# Reading a minibinder interface on a VapC toxin

The starting design is a 69-residue helical minibinder that rests its first two helices against a largely helical face of its target, a VapC family toxin from a type II toxin-antitoxin system of Micrococcales. Every structure and binding effect here is computed, not measured.

Target sequence: MIVLDTNVVSEPLSRVPDQNVLRWIAEHATDLAITSITVAELRFGVQRMTEGRRRDHLAAAVHDLIVGAAERILPFDAEAADTAGRLRARRESVGRLVSAEDTMIAAICLAGGHALATRNTRDFDDAGVELHNPWAD

Starting design: PTEEEKARARRMLAKLMRRLDRAEKAGDKEAYADLAYFILEVALRYGGKDGPRARIYKNPYNPEADDDQ

Residues belong to the binder unless marked as the target's. On helix 1, K6 touches target T30, while L13, M17 and L20 cover target Q19, L22, R23 and A26. On helix 2, Y32 and A36 lie against target P17 and L22, Y37 meets target L13 and A61, and L40 contacts target P12 and L65. Further along, L44 reaches a hydrophobic patch around target L32 and I34, R45 rests on target G68, and loop residue Y46 hydrogen-bonds to target T30 and R72.

Each variant is built on, and compared with, the best design so far, called the incumbent.

## 1. M17W/Y32L/L40E

With M17W/Y32L/L40E, computed binding goes down sharply. The variant has no reliable placement, so only the old contacts offer clues. Leucine cannot reproduce the hydrogen bond from Y32 to the backbone of target P17, tryptophan adds bulk near target L22, and glutamate brings charge to nonpolar target P12 and L65. Any of these could contribute.

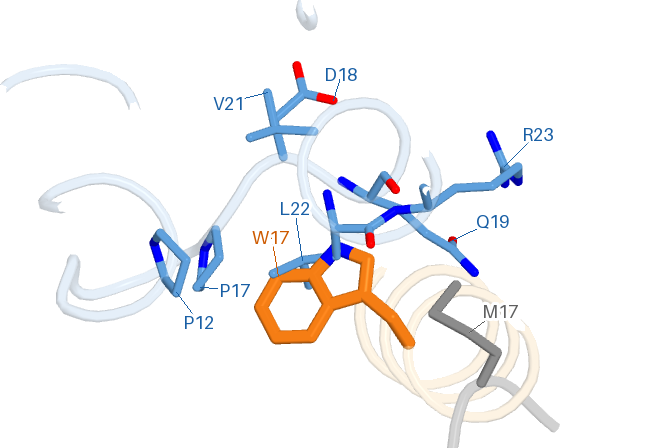
M17W is laid onto the earlier pose near target Q19, L22 and R23, with the old side chain gray, the new one orange and target residues blue. Here and below, any dashes link polar atoms that lie close in one sampled model; the text follows the consensus of the predictions, so the two can differ.

## 2. Y32F/L40A/L44Y

Y32F/L40A/L44Y is predicted to be strongly deleterious. F32 stays against target P17 but lacks the hydroxyl for the backbone hydrogen bond, and A40 no longer reaches target L65. Y44 finds target L4 and V9 while leaving target A33, I34 and A69. New hydrogen bonds, including one from Y44 to the backbone of target V9, apparently cannot compensate.

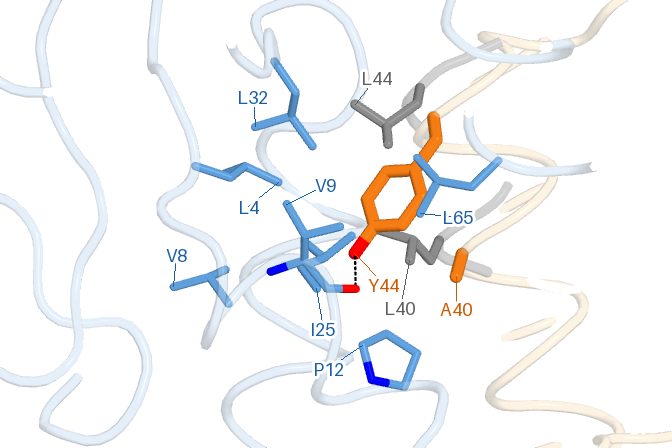
L44Y and L40A are shown with target L4, V9, P12, L32 and L65.

## 3. L20F/E41I/D66N

Computed binding falls steeply for L20F/E41I/D66N, and its docking is uncertain. E41 and D66 only graze the target in the incumbent, whereas L20 sits against target Q19 and L22. A rigid ring may fit poorly there, although the substitutions cannot be separated.

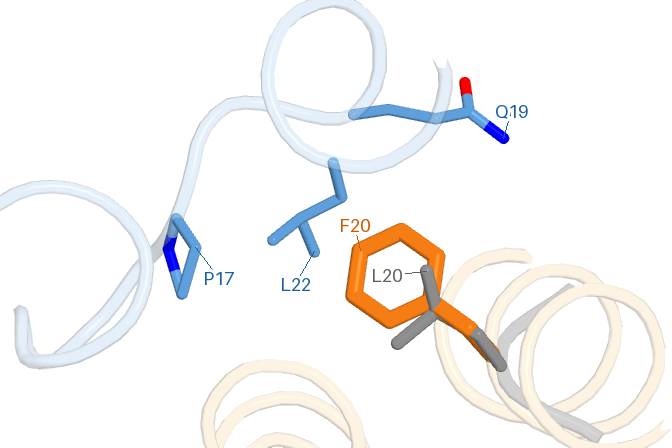
L20F appears beside target P17, Q19 and L22.

## 4. M17D/L20E/L44M

M17D/L20E/L44M is predicted to be very harmful, yielding no dependable complex. M17 and L20 normally cover target L22. Carboxylates are costly to remove from water, so they probably make poor partners for that leucine. Any effect of M44 is obscured.

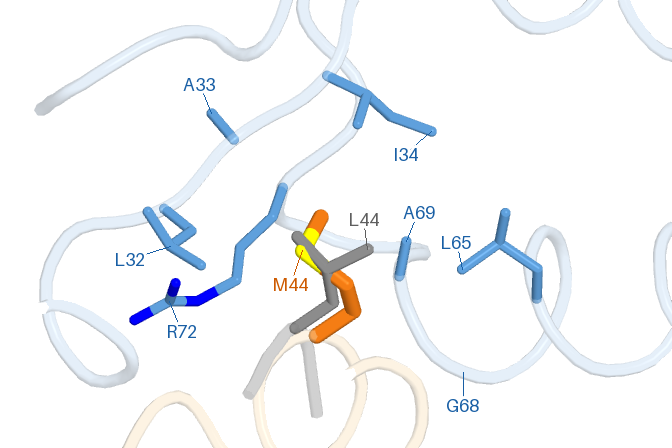
L44M is drawn among target L32, I34, L65 and A69.

## 5. R10M/E24A/L44K

R10M/E24A/L44K sends computed binding far down, with no convincing pose. R10 and E24 are peripheral in the incumbent, but L44 lies among target L32, I34 and L65. Placing a charged lysine in that nonpolar patch is a plausible cause.

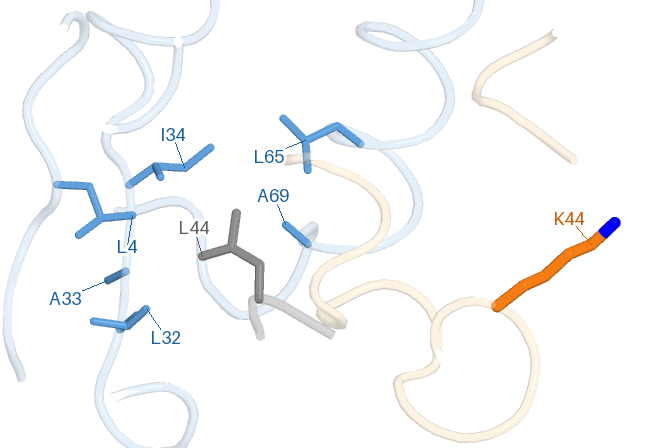
L44K is overlaid on the earlier pose near target L32, I34 and L65.

## 6. D21E/R45F/P52F

With D21E/R45F/P52F, computed binding goes up, and this variant becomes the incumbent. Where R45 met target G68, F45 also covers target L65 and A69. F52, on helix 3, joins it at target G68, whereas proline made no lasting contact. Glycine leaves an open patch on a helix, which may suit flat aromatic rings.

E21 stays peripheral. Elsewhere, R10 and E24 gain hydrogen bonds to target T30 and Q19, respectively, while L44 loses target A33 and L65, and E41 approaches the like-charged target D64.

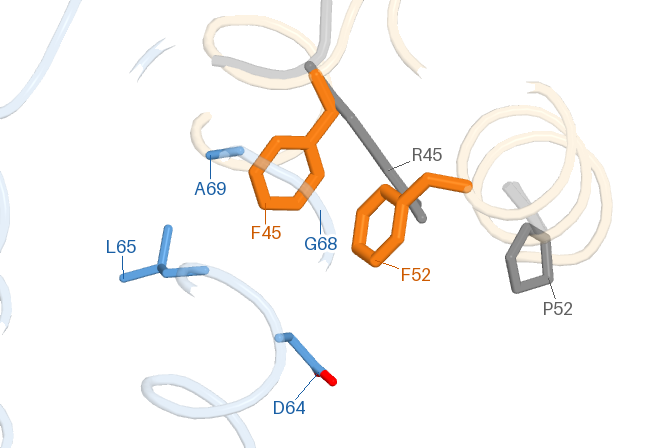
R45F and P52F are shown with target D64, L65, G68 and A69.

## 7. A36G/Y37I/F45Y

A36G/Y37I/F45Y is predicted to be neutral, so the incumbent stays. Y45 keeps the contacts of F45, suggesting that either ring serves. G36 only brushes the target, and I37 retains target L13 but loses target A61. These losses seem affordable, unless opposing effects cancel.

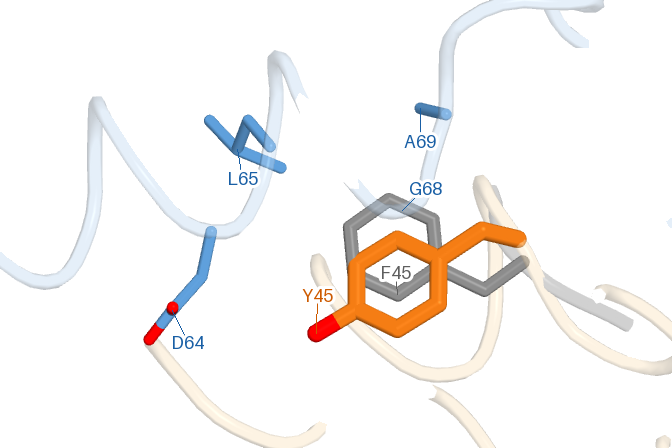
F45Y appears alongside target L65, G68 and A69.

## 8. Y37H/L40R/A43L

A large drop in computed binding follows Y37H/L40R/A43L, and the variant cannot be placed reliably. Arginine brings length and charge to the spot beside target P12, a likely mismatch. A more polar H37 near target L13, or a bulkier L43 at target A29, could add to the cost.

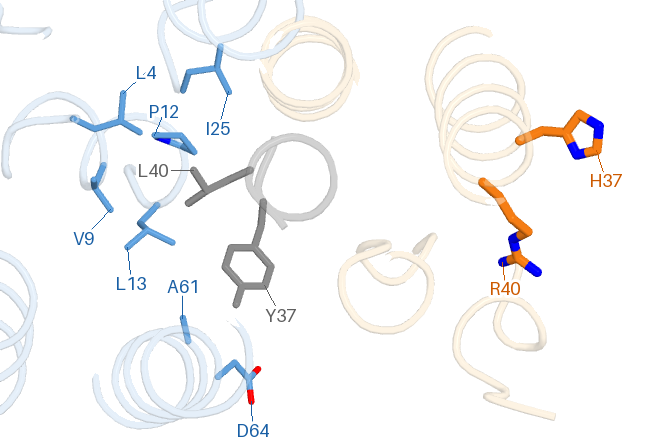
L40R and Y37H are laid onto the earlier pose near target P12, L13 and A61.

## 9. F38Y/G47D/K58A

F38Y/G47D/K58A is predicted to be beneficial and is carried forward as the incumbent. G47 had no stable partner, but D47 forms a salt bridge from the loop to target R72. L40 also gains target L13, and F52 gains target V67. Positions 38 and 58 make no persistent contact before or after, so the charge pair is the simplest explanation, though it is not tested alone.

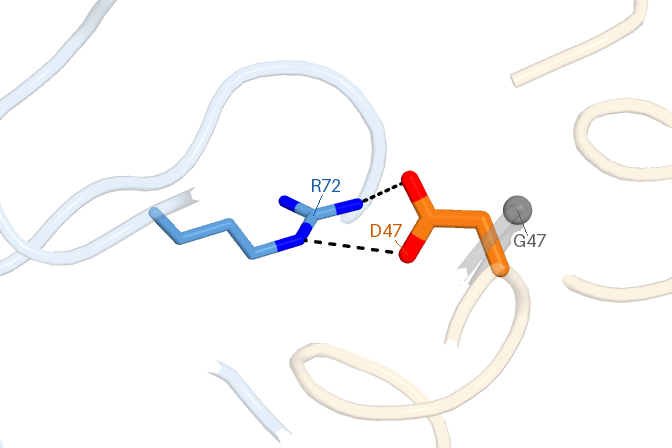
G47D is shown with target R72.

## 10. A36M/F45M/F52T

For A36M/F45M/F52T, computed binding goes down heavily. M45 loses target D64, and T52 loses target D64 and V67, consistent with rings covering this helix better. M36 still meets target P17 and L22, but neighboring Y32 loses its hydrogen bonds to the target backbone, perhaps displaced by the added bulk.

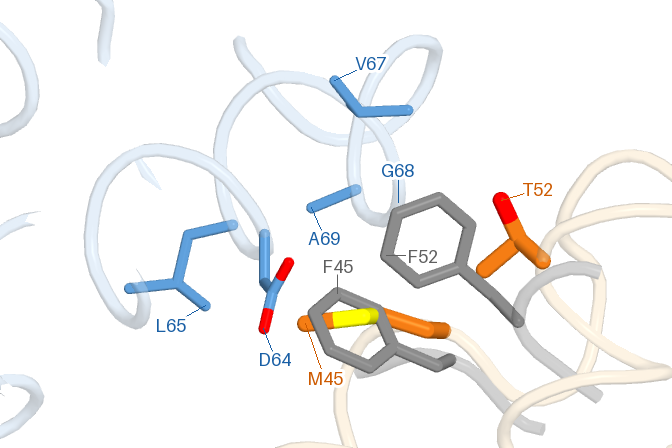
F45M and F52T are drawn with target D64, L65, V67 and G68.

## 11. E24D/A33E/G48I

E24D/A33E/G48I is predicted to be severely deleterious. E33 gains contact with target R15 and a hydrogen bond to the backbone of target V16, but the shorter D24 loses the bond to target Q19. The D47 salt bridge also disappears, and F52 leaves target V67 and G68. Replacing flexible G48 with a branched residue may reshape the loop that positions both.

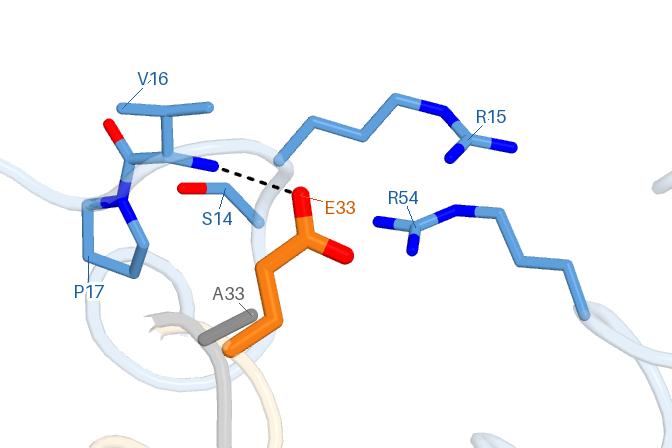
A33E appears near target R15, V16 and P17.

## 12. L20Y/A36Y/L44R

Computed binding plunges with L20Y/A36Y/L44R, and no trustworthy pose emerges. L20 and A36 both touch target L22 in the incumbent, so tyrosines might crowd it. Arginine at 44, whose backbone had bonded to target R72, could also bring like charges together.

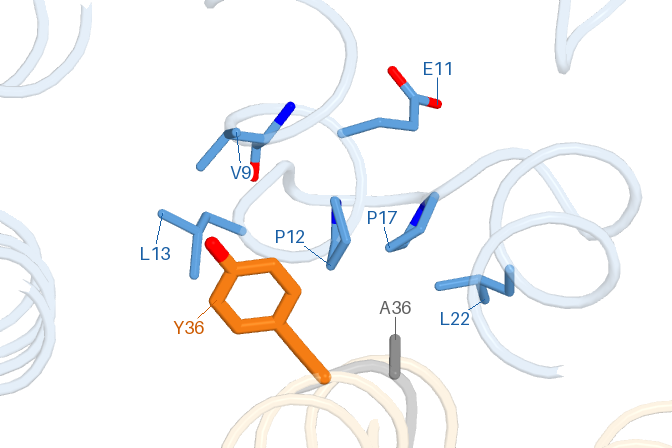
A36Y is overlaid on the earlier pose beside target P12, P17 and L22.

## 13. K6L/L44F/Y46W

K6L/L44F/Y46W is predicted to be harmful. L6 keeps target T30, and F44 reaches into the hydrophobic patch around target L4, V9, L32 and I34. However, W46 gives up the packing and hydrogen bond that Y46 made with target R72, and F45 loses target A69. Extra hydrophobic contact need not outweigh what neighboring residues surrender.

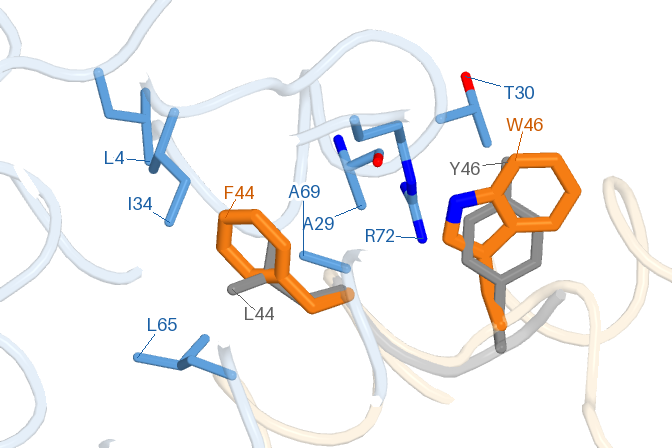
L44F and Y46W are shown with target L4, T30, I34, A69 and R72.

## 14. M17R/Y32H/F45M

M17R/Y32H/F45M takes computed binding far below the incumbent's. R17 forms a salt bridge with target E27, but leaves target L22 and lies near the positive target R23. H32 loses the hydrogen bonds to the backbone of target P17 and Q19, perhaps because it is too short. M45 preserves its partners here, so the contacts point more toward positions 17 and 32.

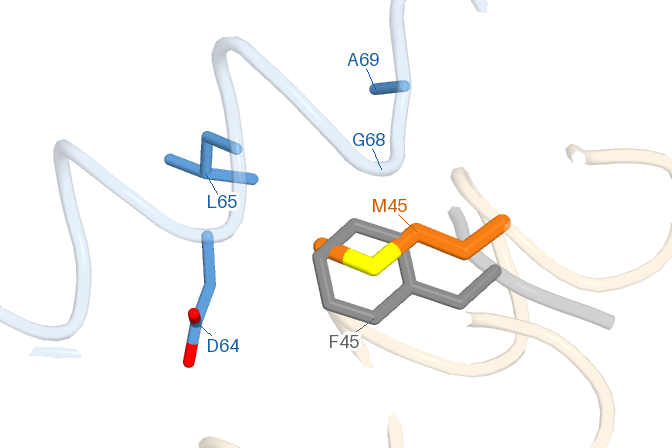
F45M is drawn against target D64, L65, G68 and A69.

## 15. R10Y/L40M/F52N

R10Y/L40M/F52N is predicted to be highly harmful. Y10 broadens its contact around target T30, but M40 loses target L13. N52 bonds to the backbone of target G68 while leaving target D64 and V67, and the R55 salt bridge to target D64 breaks. The added hydrogen bonds seem a poor exchange for these losses.

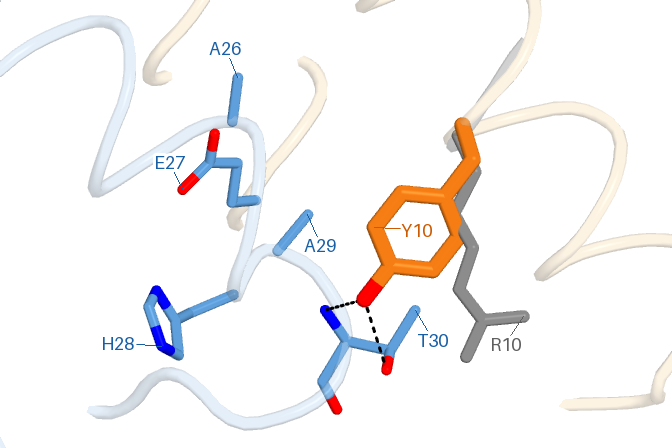
R10Y appears with target E27, A29 and T30.

## 16. R19K/L44A/Y57E

Computed binding goes up with R19K/L44A/Y57E, which becomes the incumbent. Positions 19 and 57 have no regular target partner in either design. By now the only steady contact of L44 is a backbone hydrogen bond to target R72, which alanine preserves. E41 no longer sits close to target D64, possibly easing repulsion, but the contacts otherwise leave the gain unexplained.

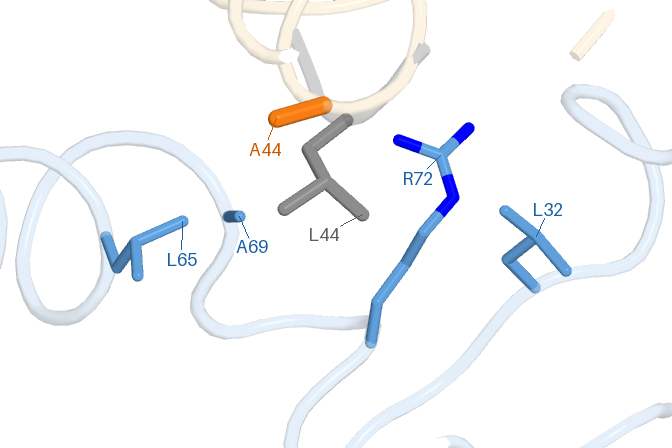
L44A is shown near target L32, L65, A69 and R72.

## What the target asks of a binder

The best design combines D21E/R45F/P52F, F38Y/G47D/K58A and R19K/L44A/Y57E. Its predicted binding is far better than the starting design's, and its interface is modelled with confidence.

Final design: PTEEEKARARRMLAKLMRKLERAEKAGDKEAYADLAYYILEVAAFYDGKDGFRARIEANPYNPEADDDQ

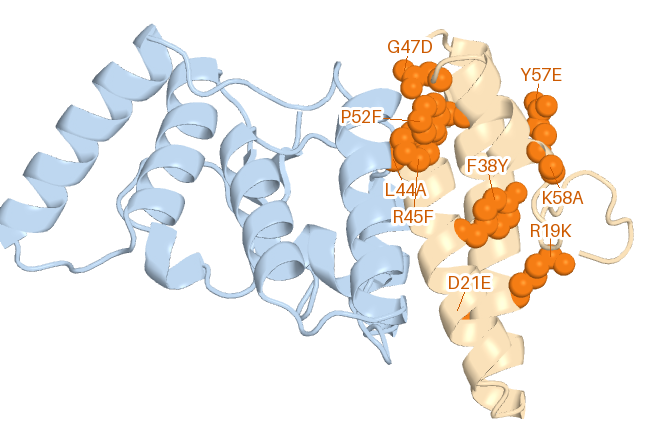
The final complex shows the target in pale blue and the binder in pale orange, with side chains that differ from the start as orange spheres.

Because substitutions always come in groups, preferences at single positions are inferences. Around target P12, P17 and L22, the predictions favor moderately sized nonpolar residues at M17, L20 and L40, a small residue at 36, and tyrosine at 32 to hydrogen-bond with the target backbone. Around target G68, they favor aromatic rings at 45 and 52. Complementary charges border this packing: E21 with target R23, D47 with target R72, and R55 with target D64.

Alanine suffices at 44 in the final design, position 37 appears to tolerate isoleucine, and glycine at 48 seems worth keeping. The predictions disfavor charge at 17, 20, 40 or 44, added bulk at 20, 36 or 44, and new contacts made at the expense of the Y32 hydrogen bonds or the aromatic cover over target G68.